# A nanobody at the helices and loop of a DUF86 protein

The target, a bacterial DUF86 domain-containing protein: MSEERILLDYLNDIFESITDIREFISGISREDFFRDKKTIKAVVKSLEVIGEAAGKIPHDVREIYSEIPWQDTIAMRNRLTHEYFGVDLDIIWQTIEEDLPPLEKTVKRMIEEKA

The starting nanobody: QVQLVESGGGSVQAGGSLRLSCAASGNLSSFHYVGWFRQAPGKEREGVAALNTKNGNTYYADSVKGRFTVSLDNAKNTVYLQMNSLKPEDTALYYCAALEYLSKKPTLLSPVREYWGQGTQVTVSA

Modelled complex:
């Protein structure tokens, strides 16, 4: 499997996970989200996939697309899991609202430019 | 410049209890998370328990749920790990850690500062 094919797989993992999160929270409020254990688990899992896949992106690619905060995106998986500090629902909601849209935009552009 | 110093480690028989303490030189309540990690010989470091200082929520690894309790004493500026029903597989070097978000409205992508102690050994014999 070529390095470009492997890169595109990880970029698609990120993009699809963001799309999934948007669909999971479609039509619900912050207060509804906080009470929806199934949706919370689905969102957390998707965020973990984003962080894991970001860690697989080669350093030279990360340098080209430096508007993405790569180190913090990669660290997100650790912040979500029991391995470090667990889940803060306020921070998760703020991430969905503020960070995912620009991340999605840049990742979509990366896919188009590498394809 | 926060320093974290663990204590309370030692040897105990299976089924026993230990209480780990982590004293901080800075105000622990100003961090977003404080908690405990461990590393057994030949294994990667893993999270054990954590406490969100802003809302009091606690988080535990599945392997320790129901047996371990994390708590924070703000007056003593100390985080504790109460370990009950100890098993040989709990044998590890235990680290205290704290995480500070550098942003006023943090997200999961916000920059952080991490603080780590030097570790205290826990050994559980069969």
């Amino acid at each position: 499997m070529s390095e470009e094919r492997i890169l595109l797989d990880y970029l698609n993992d990120i993009f699809e996970s963001i799309t999934d999160i948007r669909e999971f929270i479609s039509g619900i409020s912050r207060e509804d989200f906080f009470r929806d254990k199934k949706t919370i688990k689905a969102v957390v899992k998707s965020l973990e996939v984003i962080g894991e896949a970001a860690g697989k992106i080669p350093h030279d690619v990360r340098e080209i697309y430096s508007e993405i905060p790569w180190q913090d995106t990669i660290a997100m998986r650790n912040r979500l899991t029991h391995e470090y500090f667990g889940v803060d629902l306020d921070i998760i909601w703020q991430t969905i609202e503020e960070d995912l849209p620009p991340l999605e935009k840049t990742v979509k552009r990366m896919i188009e430019e590498k394809a | 410049q926060v320093q974290l110093v663990e204590s309370g480690g030692g040897s105990v028989q299976a089924g026993g209890s230990l209480r780990l303490s982590c004293a901080a030189s800075g105000n622990l309540s100003s961090f977003h998370y404080v908690g405990w990690f461990r590393q057994a010989p030949g294994k990667e470091r893993e999270g054990v328990a954590a406490l969100n200082t802003k809302n009091g929520n606690t988080y535990y690894a599945d392997s320790v749920k129901g047996r371990f309790t994390v708590s924070l004493d703000n007056a003593k500026n100390t985080v504790y790990l109460q370990m009950n029903s100890l098993k040989p597989e709990d044998t590890a070097l235990y680290y205290c850690a704290a995480l500070e978000y550098l942003s006023k409205k943090p997200t999961l992508l916000s920059p952080v500062r991490e603080y780590w102690g030097q570790g205290t050994q826990v050994t559980v014999s069969a």

The site had two parts. The binder's CDR3 loop lay against target helices bearing Met76, Ile91, Thr95 and Asp99, while CDR1, CDR2 and the framework met a target loop running from His82 to Asp88. Residues are numbered sequentially along each chain, not by an antibody scheme.

Each step was compared with the parent sequence, the best design up to that point. All structures and binding effects here are computed estimates, still to be confirmed by experiment.

## CDR3 against the helices

Step 1 combined Thr107Ile and Leu108Tyr. The binder's Thr107 had hydrogen-bonded to target Asp99, while Leu108 nestled among target Met76, Leu80, Ile91, Ile92 and Thr95. With both applied, predicted binding was greatly reduced. No reliable bound structure emerged, and the two effects could not be separated.

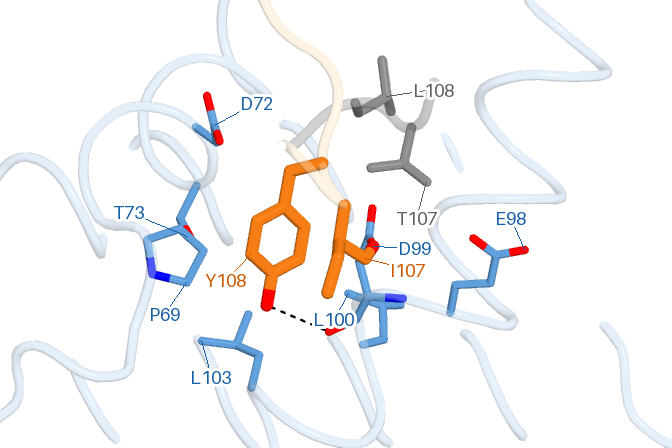
Thr107Ile and Leu108Tyr near target Asp72, Thr73 and Asp99, with old side chains gray, new ones orange and target residues blue. These views use one predicted model apiece and draw its polar contacts as dashes; the description keeps to bonds found in a majority of the models.

Step 2 made Thr107Ile alone, replacing a threonine that touched target Gln94, Thr95 and Asp99. Of the two sequences, the parent was by far the better predicted binder. The variant could not be placed with confidence, perhaps because isoleucine has no hydroxyl to offer Asp99.

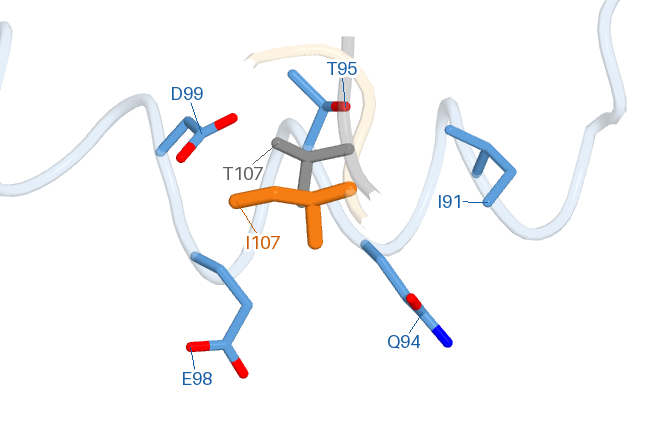
Thr107Ile beside target Gln94, Thr95 and Asp99.

Step 3 put a polar amide at the same spot facing Asp99. Thr107Asn: a much worse binder in the prediction, again with no dependable structure. Asparagine can donate hydrogen bonds, so threonine's particular shape and reach probably mattered too.

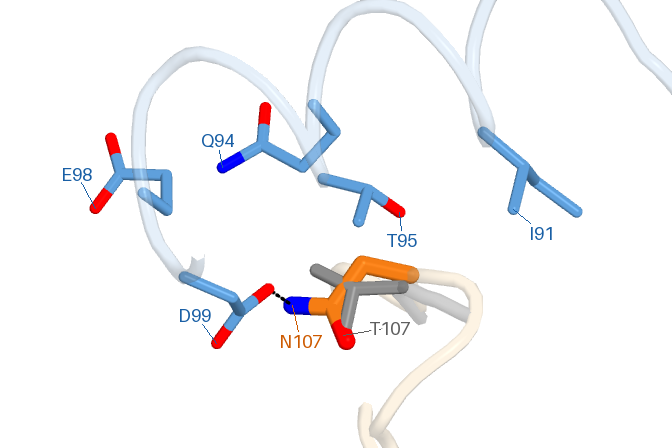
Thr107Asn beside target Gln94, Thr95 and Asp99.

In step 4, Leu109Asn replaced a leucine lying across target Pro69, Asp72, Thr73, Met76 and Asp99. The computed verdict was unfavorable. The binding geometry was uncertain, but a polar amide would plausibly cover the proline and methionine less well.

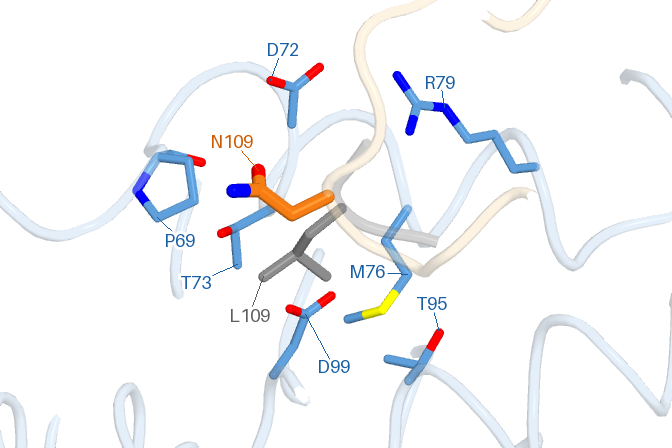
Leu109Asn, laid onto the earlier design's pose, near target Pro69, Thr73 and Met76.

## The helical face and the neighboring loop

Step 5 changed the binder by Asn52Tyr and Leu108Asn. Asn52 in CDR2 had hydrogen-bonded to target Asp88, and Leu108 had filled the hydrophobic patch around target Met76. What followed was a large predicted impairment, with no trustworthy pose. Losing either interaction could have been responsible.

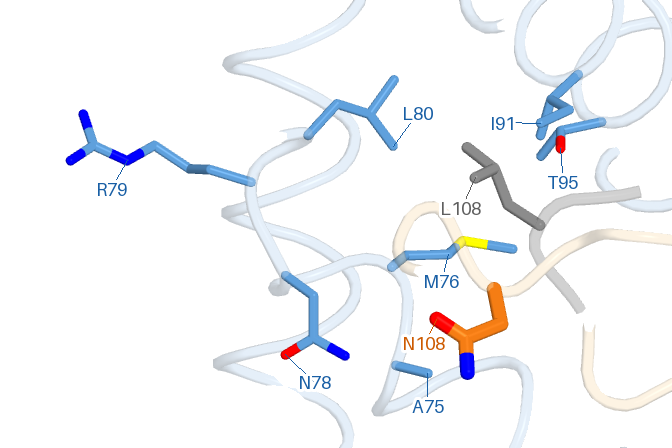
Leu108Asn among target Met76, Leu80, Ile91 and Thr95.

Step 6 paired Gly35Gln, at a CDR1 position without steady target contact, with Leu109Phe, over target Thr73 and Met76. Relative to the parent sequence, predicted affinity stayed about level, and neither was kept. Phe109 exchanged target Pro69 and Asp72 for Thr95 and Leu103, while Gln35 only grazed the target loop. An aromatic ring seemed an adequate substitute for leucine here.

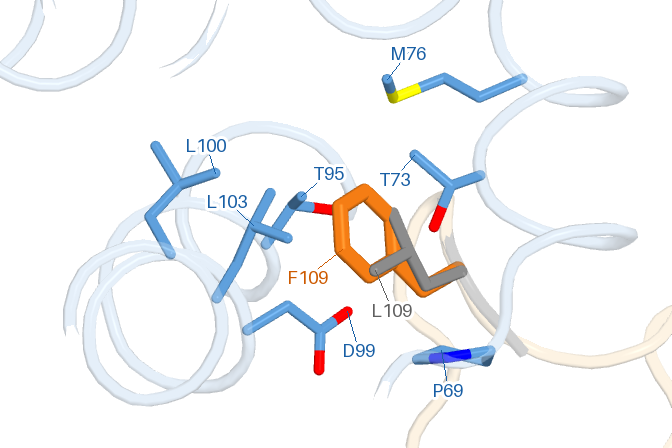
Leu109Phe with target Thr73, Met76, Thr95 and Leu103.

Step 7, Lys105Arg, altered a CDR3 lysine that leaned on target Gln94 and formed a salt bridge with Glu98. With arginine in place, modelled binding was roughly maintained, so the parent stayed. Arg105 kept both contacts and added a bridge to target Glu97, but surface salt bridges compete with water and may add little.

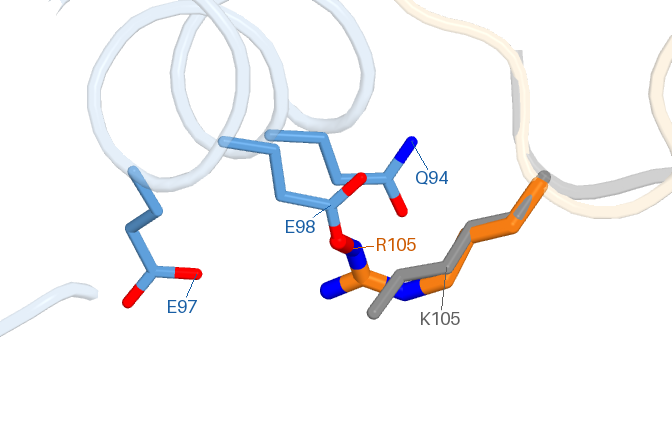
Lys105Arg with target Gln94, Glu97 and Glu98.

Step 8 replaced both leucines touching target Met76, through Leu108Gln and Leu109Phe. Between parent and variant, the prediction strongly preferred the parent. No convincing pose was found. Since Phe109 had been tolerated in step 6, the polar glutamine was the likelier cause, though it was not tested alone.

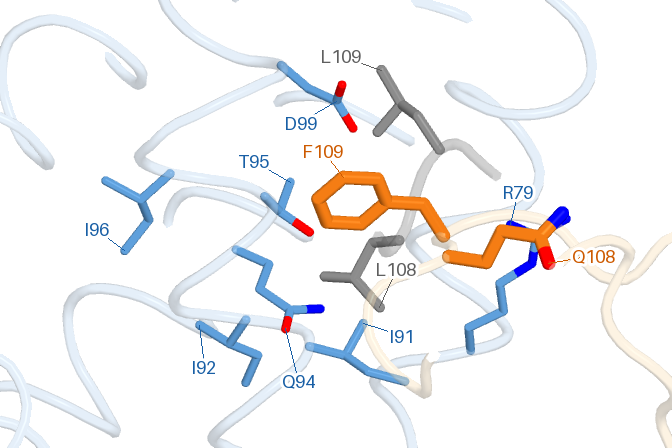
Leu108Gln and Leu109Phe, laid onto the earlier design's pose, near target Arg79, Ile91 and Thr95.

## CDR1 and CDR3 around Asp88 and Arg79

Step 9 changed a CDR1 tyrosine that rested on target Phe85. Tyr33Lys: a better predicted binder, and the new parent sequence. Lys33 still touched Phe85, but also hydrogen-bonded to the backbone of target Phe85 and Gly86 and formed a salt bridge with Asp88. Lysine probably suited this loop because its carbon chain can pack while its charged tip reaches the oxygens.

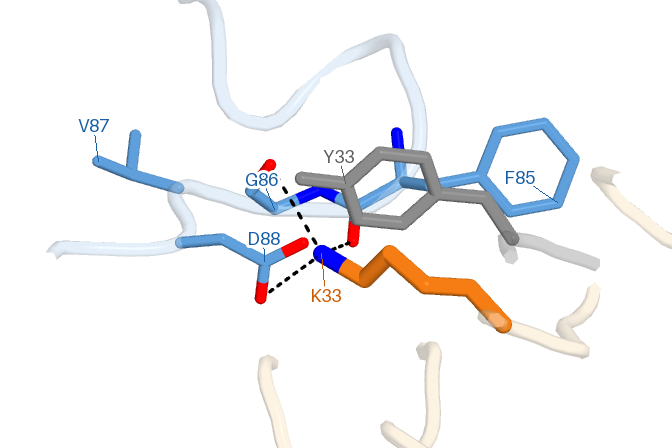
Tyr33Lys against target Phe85, Gly86 and Asp88.

Step 10 applied Leu108Val and Leu109Tyr to the leucine pair on target Met76. For this combination, the predicted verdict was unfavorable. Val108 retained its backbone hydrogen bonds to target Arg79 and Thr95, and Tyr109 lay against the helices, but the binder's Pro106 lost its backbone bond to target Gln94. The altered shapes may have shifted CDR3.

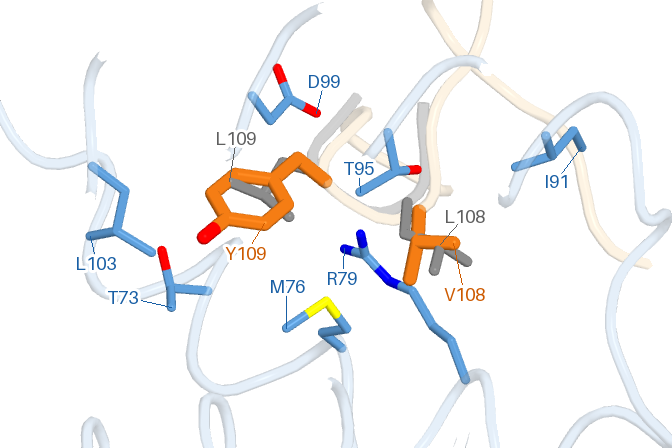
Leu108Val and Leu109Tyr with target Met76, Arg79, Ile91 and Thr95.

In step 11, the binder was changed by Val112Arg, where valine had touched target Arg79. No net effect on binding was predicted, and the mutation was set aside. Arg112 still lay against Arg79, where any benefit from its longer chain may have been offset by the neighboring positive charges.

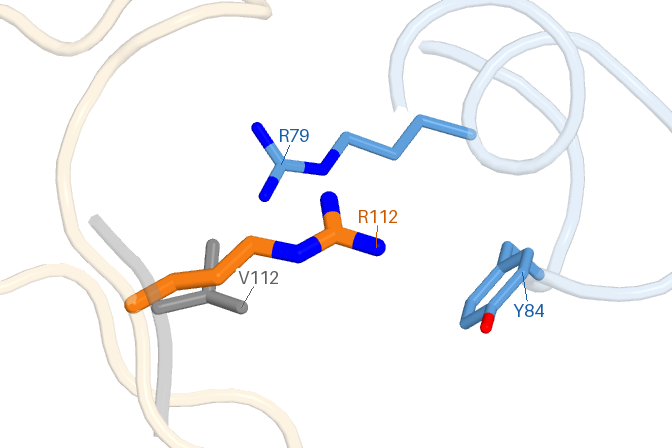
Val112Arg with target Arg79 and Tyr84.

Step 12 joined Val112Arg, beside target Arg79, to Leu109Tyr, where leucine covered target Thr73 and Met76. Expected affinity remained near the parent's baseline, and neither was carried forward. Tyr109 hydrogen-bonded to Thr73 and Arg112 bridged to target Glu83, but the binder's Ser110 lost its backbone bond to Arg79. Gains and losses possibly cancelled.

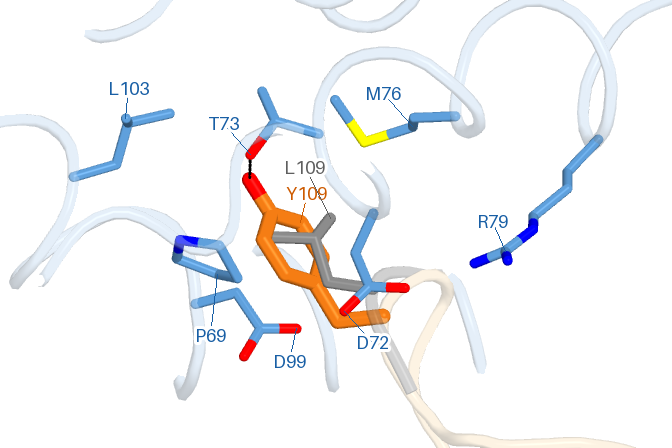
Leu109Tyr with target Pro69, Asp72, Thr73 and Asp99.

Step 13 combined His32Asp and Val112Arg. His32 in CDR1 had hydrogen-bonded to target Asp88 and touched Ile91, while Val112 met Arg79. With both applied, predicted binding was enhanced, and the pair joined Lys33 in the parent sequence. Asp32 made no steady target contact and Arg112 stayed beside a like charge, so the contacts did not explain the gain. Val112Arg alone had been neutral, pointing to His32Asp or to the combination.

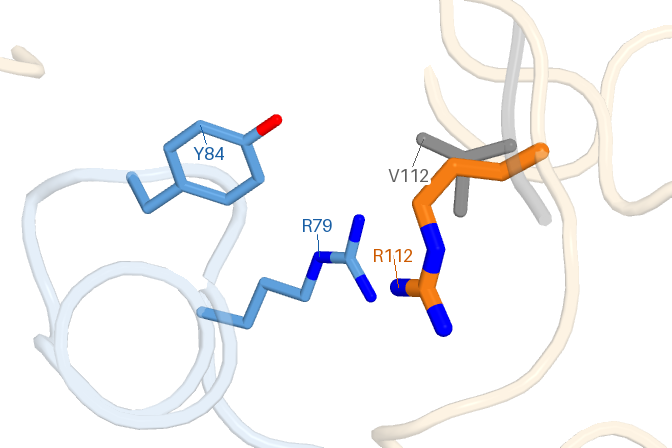
Val112Arg beside target Arg79 and Tyr84.

## From Asp99 across to Phe85

Step 14 introduced Thr107Ile and Leu109Ile, at two positions touching target Asp99. Of the two designs, the parent was expected to bind far better. Ile107 kept threonine's neighbors but lacked the hydrogen bond, and Ile109 lost target Thr73. Step 2 suggested that the missing hydroxyl could account for much of the drop.

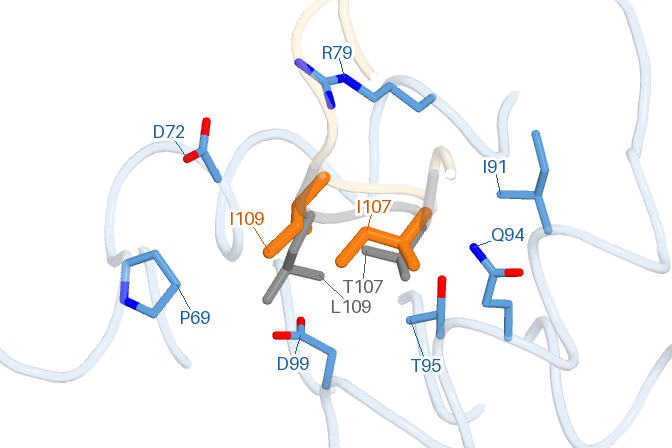
Thr107Ile and Leu109Ile with target Asp72, Gln94, Thr95 and Asp99.

Step 15 shortened the binder's Leu99, a CDR3 residue resting against target Phe85. Leu99Thr: a worse binder by prediction. Thr99 merely brushed target Tyr84, and the binder's Lys33 lost its salt bridge to Asp88. Leucine may have helped seat the loop by supporting the Phe85 ring.

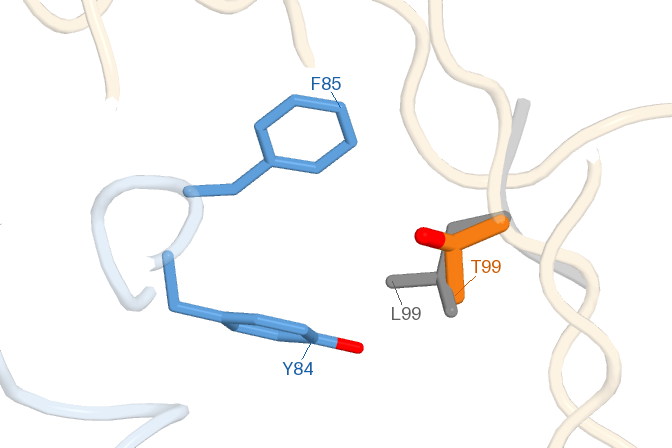
Leu99Thr with target Tyr84 and Phe85.

Step 16 paired Gly35Leu with Tyr59Thr. Gly35 had lightly touched target Phe85, while Tyr59 in CDR2 covered target Gly86 and Val87 and hydrogen-bonded to Asp88. The modelled verdict was unfavorable. Leu35 added little contact, and Thr59 touched Phe85 and Gly86 without reaching Asp88. The binder's Lys33 and Ala97 also lost their packing against Phe85, so either crowding or the shorter reach could have contributed.

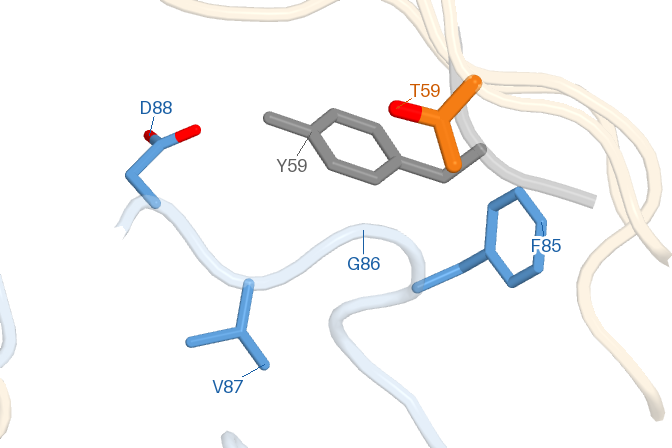
Tyr59Thr with target Phe85, Gly86, Val87 and Asp88.

## The whole interface

The best design came from step 13 and carried His32Asp, Tyr33Lys and Val112Arg. It was predicted to bind far better than the starting nanobody, with a confidently modelled interface.

Its sequence: QVQLVESGGGSVQAGGSLRLSCAASGNLSSFDKVGWFRQAPGKEREGVAALNTKNGNTYYADSVKGRFTVSLDNAKNTVYLQMNSLKPEDTALYYCAALEYLSKKPTLLSPRREYWGQGTQVTVSA

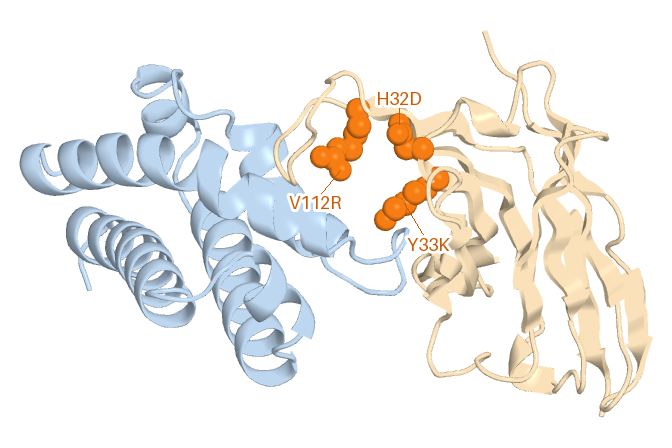
The final complex, with the target pale blue, the binder pale orange and side chains that differ from the start as orange spheres.

On the target's helices, the predictions favored threonine at binder position 107, offering a hydroxyl to Asp99, and leucine at 108, among Met76, Leu80 and Ile91. Every replacement at either position fared worse, although 108 never changed alone. Position 109 accepted leucine or, in some paired mutations, an aromatic ring. Lysine and arginine served about equally at 105, opposite target Glu98.

On the target's loop, they favored lysine at binder position 33 for the backbone and Asp88, leucine at 99 against Phe85 and, less certainly, tyrosine at 59 with glycine at 35. Aspartate at 32 with arginine at 112 also helped, for unclear reasons. Above all, the predictions argued against disturbing Thr107 or putting polar side chains in place of the binder's leucines at 99, 108 and 109.